User: What chemical problem does this site on a dehydrogenase pose for a 68-residue minibinder?

The target sequence is: MADATLDHQLGLLAHLRSILVALGEAEQVPEESHALFMERFDELVELLPQDPIESQYLGQDILCQVIQRYPQIAHLVPRDLLWFFAGDCLHFMPDDEIELYQALEERRYDAEQNEEPFDWKQEKQLLSMSTQGSKH

The starting binder is: MSERFMKFLLELANRAFRQGKGREGFERVRDLIKAGASEEEIMRVIESDPDLREIAEEVEARMEKAAQ

The predicted pose of the binder on its target:
């Protein structure tokens, strides 16, 4: 399935995976539990294009566990992933960040409806400039 | 599951989890998928959950416009 949204999220998951690998190589986490966690992470990457419900549940669990179990890298978890998986992940997002992603989501639907490409970085930059100093 | 139905479920889940709605309905959908249930059976569970039904109608409307 050629889906720009899934490709974007898979790219961010690959980045997060590289951070988790580095964490294990630096021996900052218990080896056995980290290995089990990496297996679950790889399951998520495989499931994401195949099972939209299970991958959402697994992704929420994995991202929340990264933040809770690996606090030293919690700040490196891509915010787009928190928004994408949602659920308990949204507890880590302030209200103004949620508003930004809500507007971004509407732009994504519009681009998809018009069969236009959607650039997550560019659109976030544009929305950040337009929402500066303009809050209800 | 068809490709269109999988996209529908993904969009539905994204919107529902972002609103914090329909978690119980999705637990049942999750179980149905694992059990090999038909798309019709899955839709009946979705339609029986008031929150998921409302979101599903919105997602279907948006997907119909994109297909035009």
């Amino acid at each position: 399935m050629a889906d720009a949204t899934l490709d974007h999220q898979l790219g961010l998951l690959a980045h997060l995976r590289s951070i988790l690998v580095a964490l294990g190589e630096a021996e900052q986490v218990p080896e056995e539990s980290h290995a089990l966690f990496m297996e679950r992470f790889d399951e998520l990457v495989e499931l994401l294009p195949q099972d939209p419900i299970e991958s959402q549940y697994l992704g929420q669990d994995i991202l929340c566990q990264v933040i809770q179990r690996y606090p030293q890298i919690a700040h490196l978890v891509p915010r787009d992933l928190l928004w994408f998986f949602a659920g308990d992940c949204l507890h880590f997002m302030p209200d103004d960040e949620i508003e930004l992603y809500q507007a971004l989501e509407e732009r994504r639907y519009d681009a998809e409806q018009n069969e236009e490409p959607f650039d997550w970085k560019q659109e976030k930059q544009l929305l950040s400039m337009s929402t500066q100093g303009s809050k209800h | 599951m068809s490709e269109r139905f999988m996209k529908f479920l993904l969009e539905l889940a994204n919107r529902a989890f972002r609103q914090g709605k329909g978690r119980e309905g999705f637990e049942r959908v999750r179980d149905l998928i694992k059990a090999g249930a038909s798309e019709e059976e899955i839709m009946r569970v979705i339609e029986s959950d008031p929150d998921l039904r409302e979101i599903a109608e919105e997602v279907e409307a948006r997907m119909e416009k994109a297909a035009q």

Reply: The mostly helical site mixes hydrophobic and aromatic side chains with amides and charges. A binder has to cover the oily parts while leaving polar groups with either a partner or access to water. Every structure and outcome here is computed rather than measured, with each effect judged by comparing how modelled interfaces score.

User: What does the first trial show, with glutamate in place of the binder's Arg18?

Reply: Arg18, on helix 1, rests against target Trp83, hydrogen-bonds to its backbone and forms a salt bridge with target Glu105. The swap scores far below the start. No reliable binding arrangement emerges, plausibly because an attraction to Glu105 becomes a repulsion.

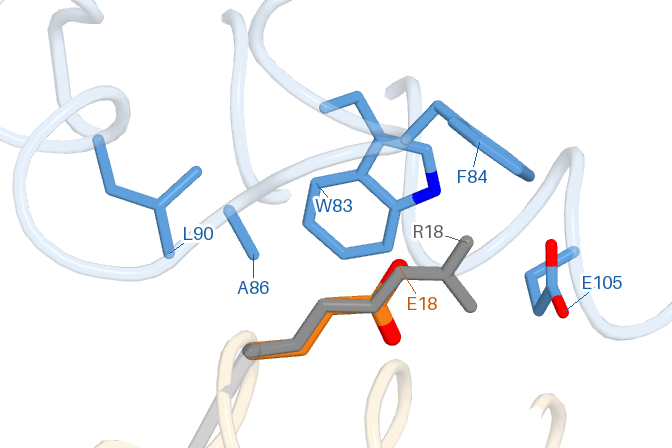
Glutamate (orange) in place of Arg18 (gray), overlaid on the earlier pose, with target Trp83 and Glu105 in blue. In every panel, a dashed line is a polar contact in that particular model; only those that persist from model to model count as bonds in the text.

User: And tyrosine in place of Phe26, together with aspartate in place of Arg62?

Reply: Phe26, on helix 2, touches target Ile53, while Arg62, on helix 4, pairs with target Glu106 and lies against target Tyr109. This variant also scores far below the start, and its placement is uncertain. The added hydroxyl or the reversed charge could be responsible; this trial cannot separate them.

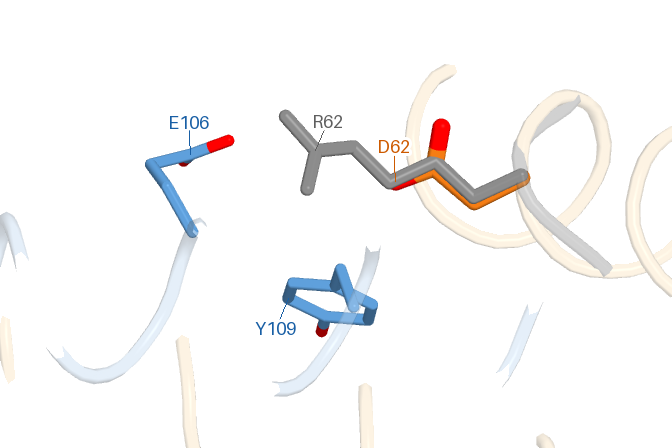
Aspartate in place of Arg62, overlaid on the earlier pose, with target Glu106 and Tyr109.

User: What about phenylalanine in place of Leu9 and methionine in place of Phe17?

Reply: On helix 1, Leu9 meets target Pro52, and Phe17 covers target Gln56, Tyr57 and Gln60. Together the swaps score far below the start, with no dependable model of the complex. Crowding at position 9 or losing the flat ring at 17 might explain it.

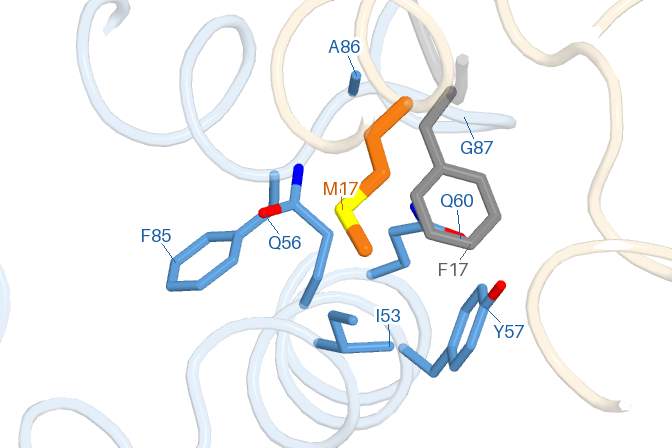
Methionine in place of Phe17, with target Gln56, Tyr57 and Gln60.

User: How does asparagine in place of Arg18 fare?

Reply: It replaces the arginine that reaches target Trp83 and Glu105, and it scores below the start. Its contacts cannot be assigned reliably. A short, neutral amide gives up the salt bridge without adding repulsion, which may be why it costs less than glutamate.

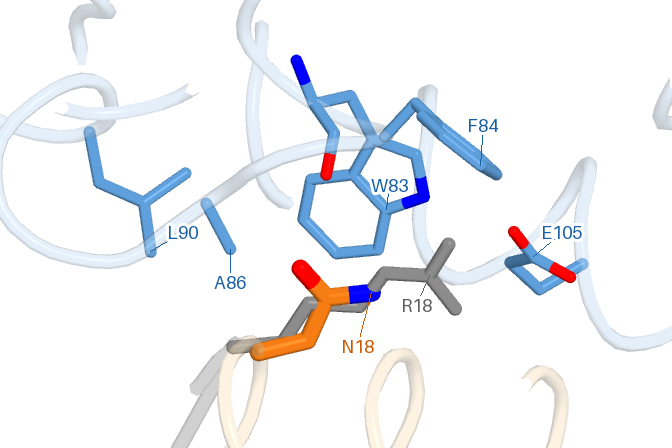
Asparagine in place of Arg18, with target Trp83 and Glu105.

User: And arginine in place of Glu3?

Reply: Glu3, early in helix 1, only grazes target Met1. The variant scores about level with the start, which stays the best design so far. Arginine is just as peripheral. Elsewhere, binder Met6 leaves target Pro52 and binder Leu10 leaves target Leu6, apparently at little cost.

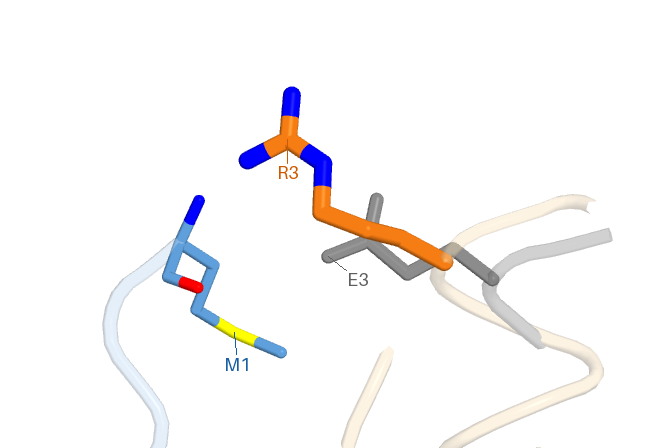
Arginine in place of Glu3, with target Met1.

User: What happens with tyrosine in place of Phe17?

Reply: The original ring lies across target Gln56, Tyr57 and Gln60. This swap scores about the same as the start and is not kept. Tyrosine retains only the Gln56 contact, and helix 1 loses some packing against target Pro52 and Leu6. Keeping an aromatic ring may be enough here.

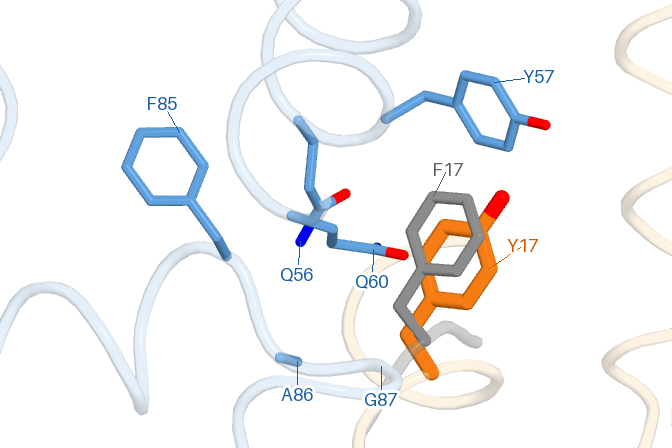
Tyrosine in place of Phe17, with target Gln56, Tyr57 and Gln60.

User: And valine in place of Phe17, with glutamine in place of Ile33?

Reply: Besides that same ring, this replaces a helix 2 side chain that touches target Ile53. The pair scores far below the start and has no trustworthy placement. Valine is smaller and less suited to helices, while glutamine puts a polar group by an oily partner, so either could contribute.

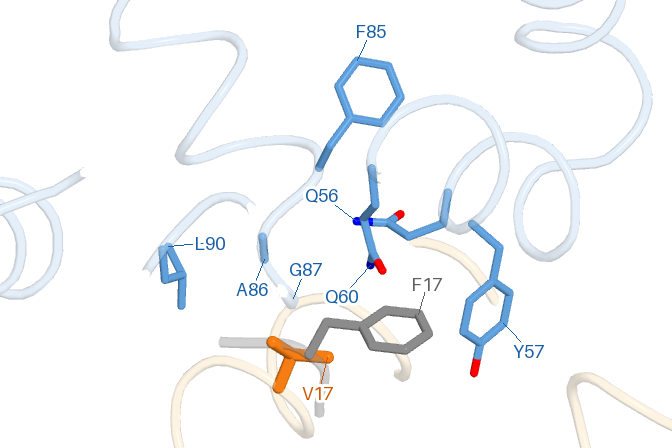
Valine in place of Phe17, with target Gln56, Tyr57 and Gln60.

User: What does aspartate in place of Phe26 do?

Reply: Phe26 makes a hydrophobic contact with target Ile53. Aspartate scores far below the start, leaving the binding geometry unresolved. Shielding a charge from water beside isoleucine is probably costly.

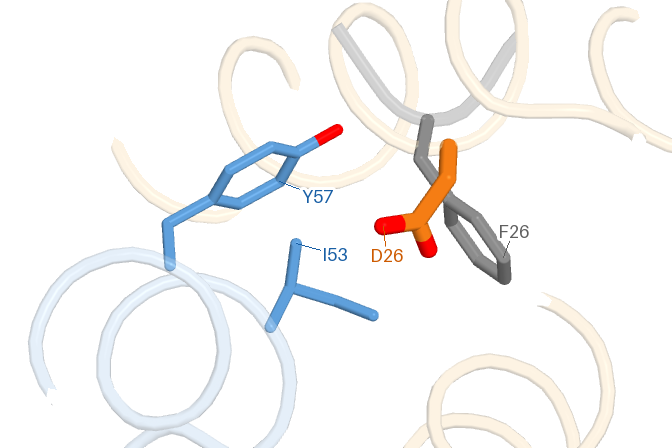
Aspartate in place of Phe26, overlaid on the earlier pose, with target Ile53 and Tyr57.

User: And glycine in place of Phe26?

Reply: This removes the side chain facing target Ile53 altogether. It scores below the start, again without a reliable arrangement. Glycine likely leaves a gap and loosens the helix, though it introduces no polar side chain to bury.

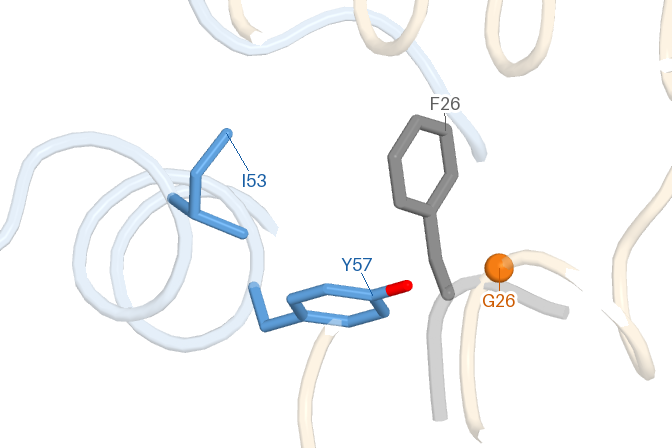
Glycine in place of Phe26, with target Ile53 and Tyr57.

User: What about methionine in place of Ala13?

Reply: Ala13, on helix 1, scarcely reaches target Ile53 and Gln56. The swap scores above the start and is carried forward as the best design so far. Methionine nestles against both residues, suggesting that its long, flexible chain fills spare room.

Binder Leu10 also gains contact with target Ile53, binder Arg30 packs against target Glu54, and binder Arg18 hydrogen-bonds to the backbone of target Phe84. Some helix 1 contacts with target Pro52 and Leu6 disappear.

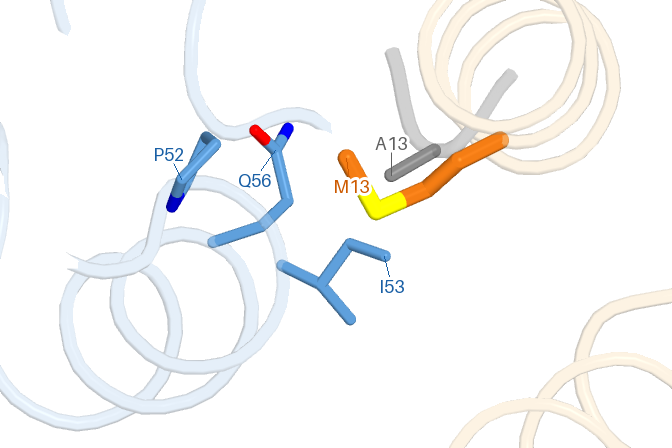
Methionine in place of Ala13, with target Pro52, Ile53 and Gln56.

User: On that design, how does threonine in place of Arg18 fare?

Reply: Arg18 now touches target Trp83 and Ala86, bonds to the target's Phe84 backbone and pairs with its Glu105. Threonine scores roughly level with the best design so far, so arginine stays. Of those partners, threonine keeps only Trp83, but binder Asn14 gains a hydrogen bond to Glu105 and binder Glu11 meets target Tyr109. These may compensate, and with Met13 present a positive charge here appears dispensable.

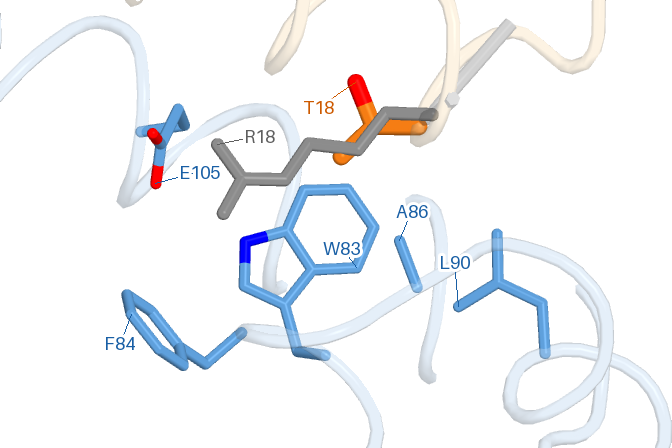
Threonine in place of Arg18, with target Trp83, Phe84 and Glu105.

User: And tyrosine in place of Phe26, on its own?

Reply: Phe26 still rests on target Ile53. The swap scores far below the best design so far, with no convincing placement. Only a hydroxyl is added, so the ring's surroundings may be too tight or too oily for it. This swap might also have been enough to sink the earlier pair, although the background differs.

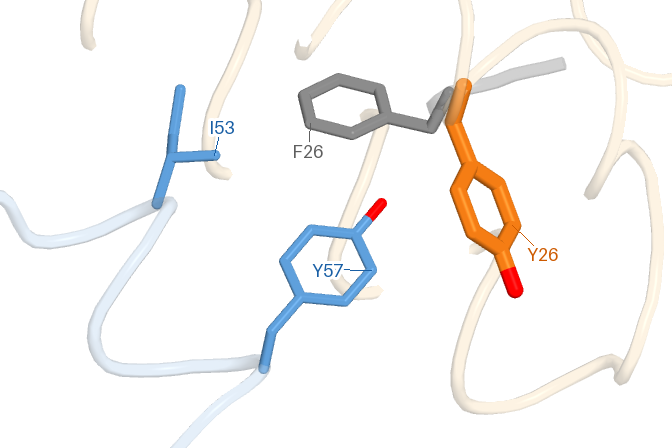
Tyrosine in place of Phe26, with target Ile53 and Tyr57.

User: What happens with proline in place of Met13?

Reply: Met13 lies against target Ile53 and Gln56. Proline scores far below the best design so far, and its contacts are uncertain. Lacking both methionine's reach and a backbone amide hydrogen, it probably loses packing and distorts helix 1.

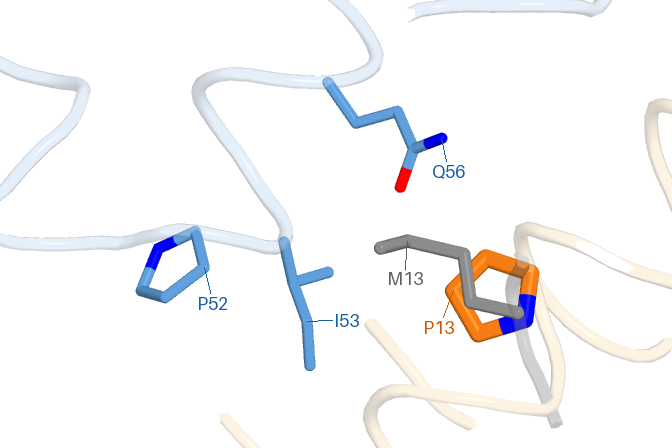
Proline in place of Met13, with target Ile53 and Gln56.

User: And lysine in place of Arg18?

Reply: Arginine's partners are target Trp83, Phe84, Ala86 and Glu105. Lysine scores above the best design so far and is kept alongside Met13. It packs against all four and preserves the salt bridge, though not the backbone hydrogen bond. Binder Glu11 and Asn14 gain the same contacts as with threonine, binder Arg15 pairs with target Glu106, and binder Arg30 loses its packing against target Glu54. The slimmer cation may let its neighbours settle while still satisfying Glu105.

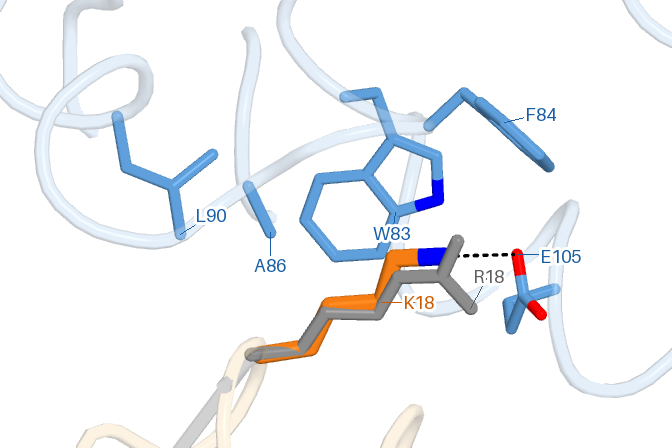
Lysine in place of Arg18, with target Trp83, Phe84, Ala86 and Glu105.

User: What does tyrosine in place of Met13 give?

Reply: Methionine spans target Ile53 and Gln56. This trial scores far below the best design so far. Tyrosine leaves Ile53, lies against target Gln56 and Tyr57, and hydrogen-bonds to the target's Gln60 and Phe85 backbone. Binder Phe17 loses Gln56, and the links just gained by binder Asn14 and Arg15 vanish. The rigid ring seems to disturb more than its new hydrogen bonds repay.

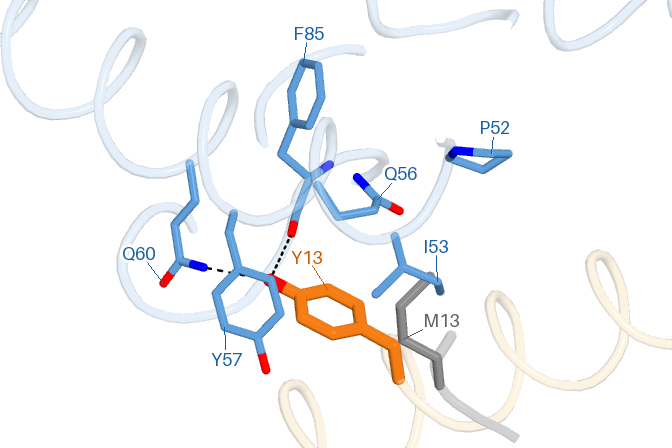
Tyrosine in place of Met13, with target Ile53, Gln56, Tyr57, Gln60 and Phe85.

User: And proline in place of Leu10, with lysine in place of Arg15?

Reply: On helix 1, Leu10 covers target Pro52 and Ile53, and Arg15 pairs with target Glu106. The combination scores far below the best design so far and cannot be placed reliably. Proline within a helix is the likelier cause, since lysine keeps the charge, but neither swap is tested alone.

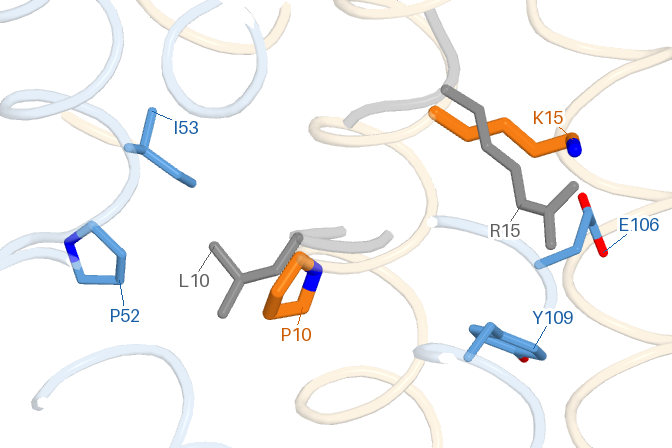
Proline in place of Leu10 and lysine in place of Arg15, overlaid on the earlier pose, with target Pro52, Ile53, Glu106 and Tyr109.

User: What about arginine in place of Lys7?

Reply: In this design, Lys7 on helix 1 just brushes target Gln113. The swap scores about even with the best design so far and is not kept. Arginine finds no lasting target partner, so the position probably contributes little.

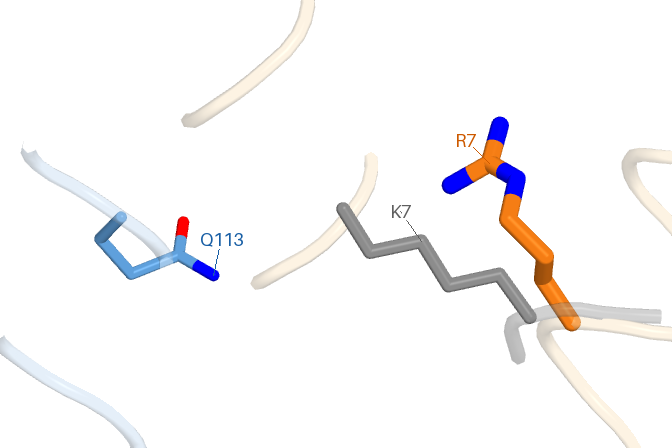
Arginine in place of Lys7, with target Gln113.

User: And proline in place of the binder's Met1, with aspartate in place of Glu27?

Reply: Met1, in the terminal loop, has no stable target contact, while Glu27 on helix 2 leans on target Tyr57. The pair scores above the best design so far, and both swaps are kept. Pro1 has no stable contact either, but Asp27 hydrogen-bonds to Tyr57.

Binder Phe26 now meets Tyr57 too, binder Arg23 hydrogen-bonds to target Gln60, and binder Phe17 forms a backbone-to-backbone hydrogen bond with target Gly87. Binder Glu11 loses target Arg108 and Tyr109, and binder Arg15 loses target Glu106. The shorter acid may let helix 2 sit closer, though neither swap can be credited alone.

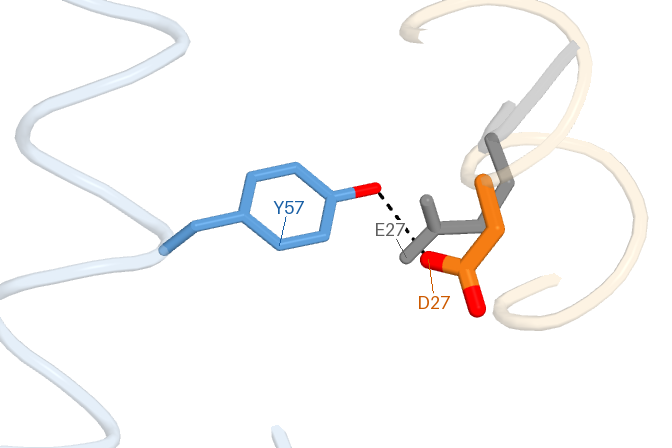
Aspartate in place of Glu27, with target Tyr57.

User: How does leucine in place of Ile55 fare?

Reply: Ile55, on helix 4, has no consistent contact with the target. Leucine scores about the same as the best design so far, so isoleucine stays. Leucine has no such contact either, and a similar side chain away from the interface plausibly changes little. Binder Lys34 gains packing against target Glu54, while binder Arg23 loses a salt bridge with target Asp88.

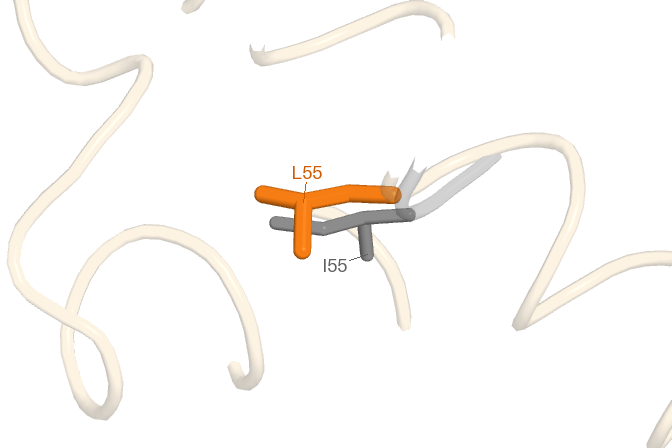
Leucine in place of Ile55, with no target residue near enough to draw.

User: Which design is best overall?

Reply: The binder carrying Pro1, Met13, Lys18 and Asp27 scores far above the start, and its interface is predicted with confidence.

Its sequence is: PSERFMKFLLELMNRAFKQGKGREGFDRVRDLIKAGASEEEIMRVIESDPDLREIAEEVEARMEKAAQ

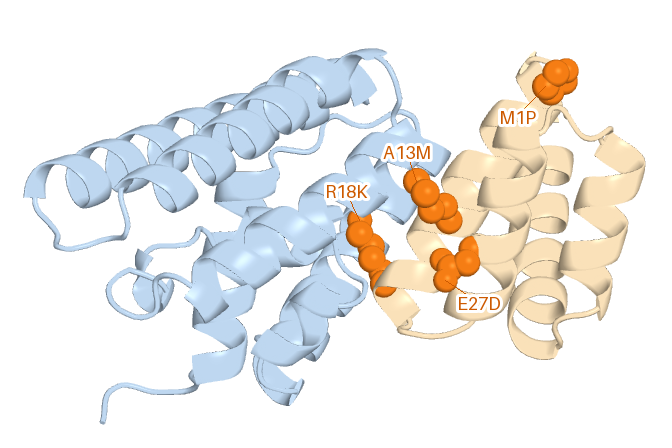
The final complex, with the target pale blue, the binder pale orange and side chains that differ from the start as orange spheres.

User: What does this target want from a binder?

Reply: The predictions favor a hydrophobic centre, with binder Leu10 against target Pro52 and Ile53, and a flexible methionine at 13 reaching target Ile53 and Gln56. They also favor an aromatic ring at binder position 17, over target Gln56, Tyr57 and Gln60, and phenylalanine at 26, which ends up against Tyr57.

Around that centre, they favor lysine at binder position 18, lying along target Trp83 and pairing with target Glu105. In the final model, binder Asp27 hydrogen-bonds to target Tyr57, binder Arg23 and Arg30 pair with target Asp88 and Glu54 respectively, and binder Arg62 rests on target Tyr109, though no trial isolates these contributions.

On the binder, the predictions argue against an acid at 18, tyrosine at 13, proline within helix 1, and tyrosine, aspartate or glycine at 26. They favor side chains that fill the available space without dislodging their neighbours.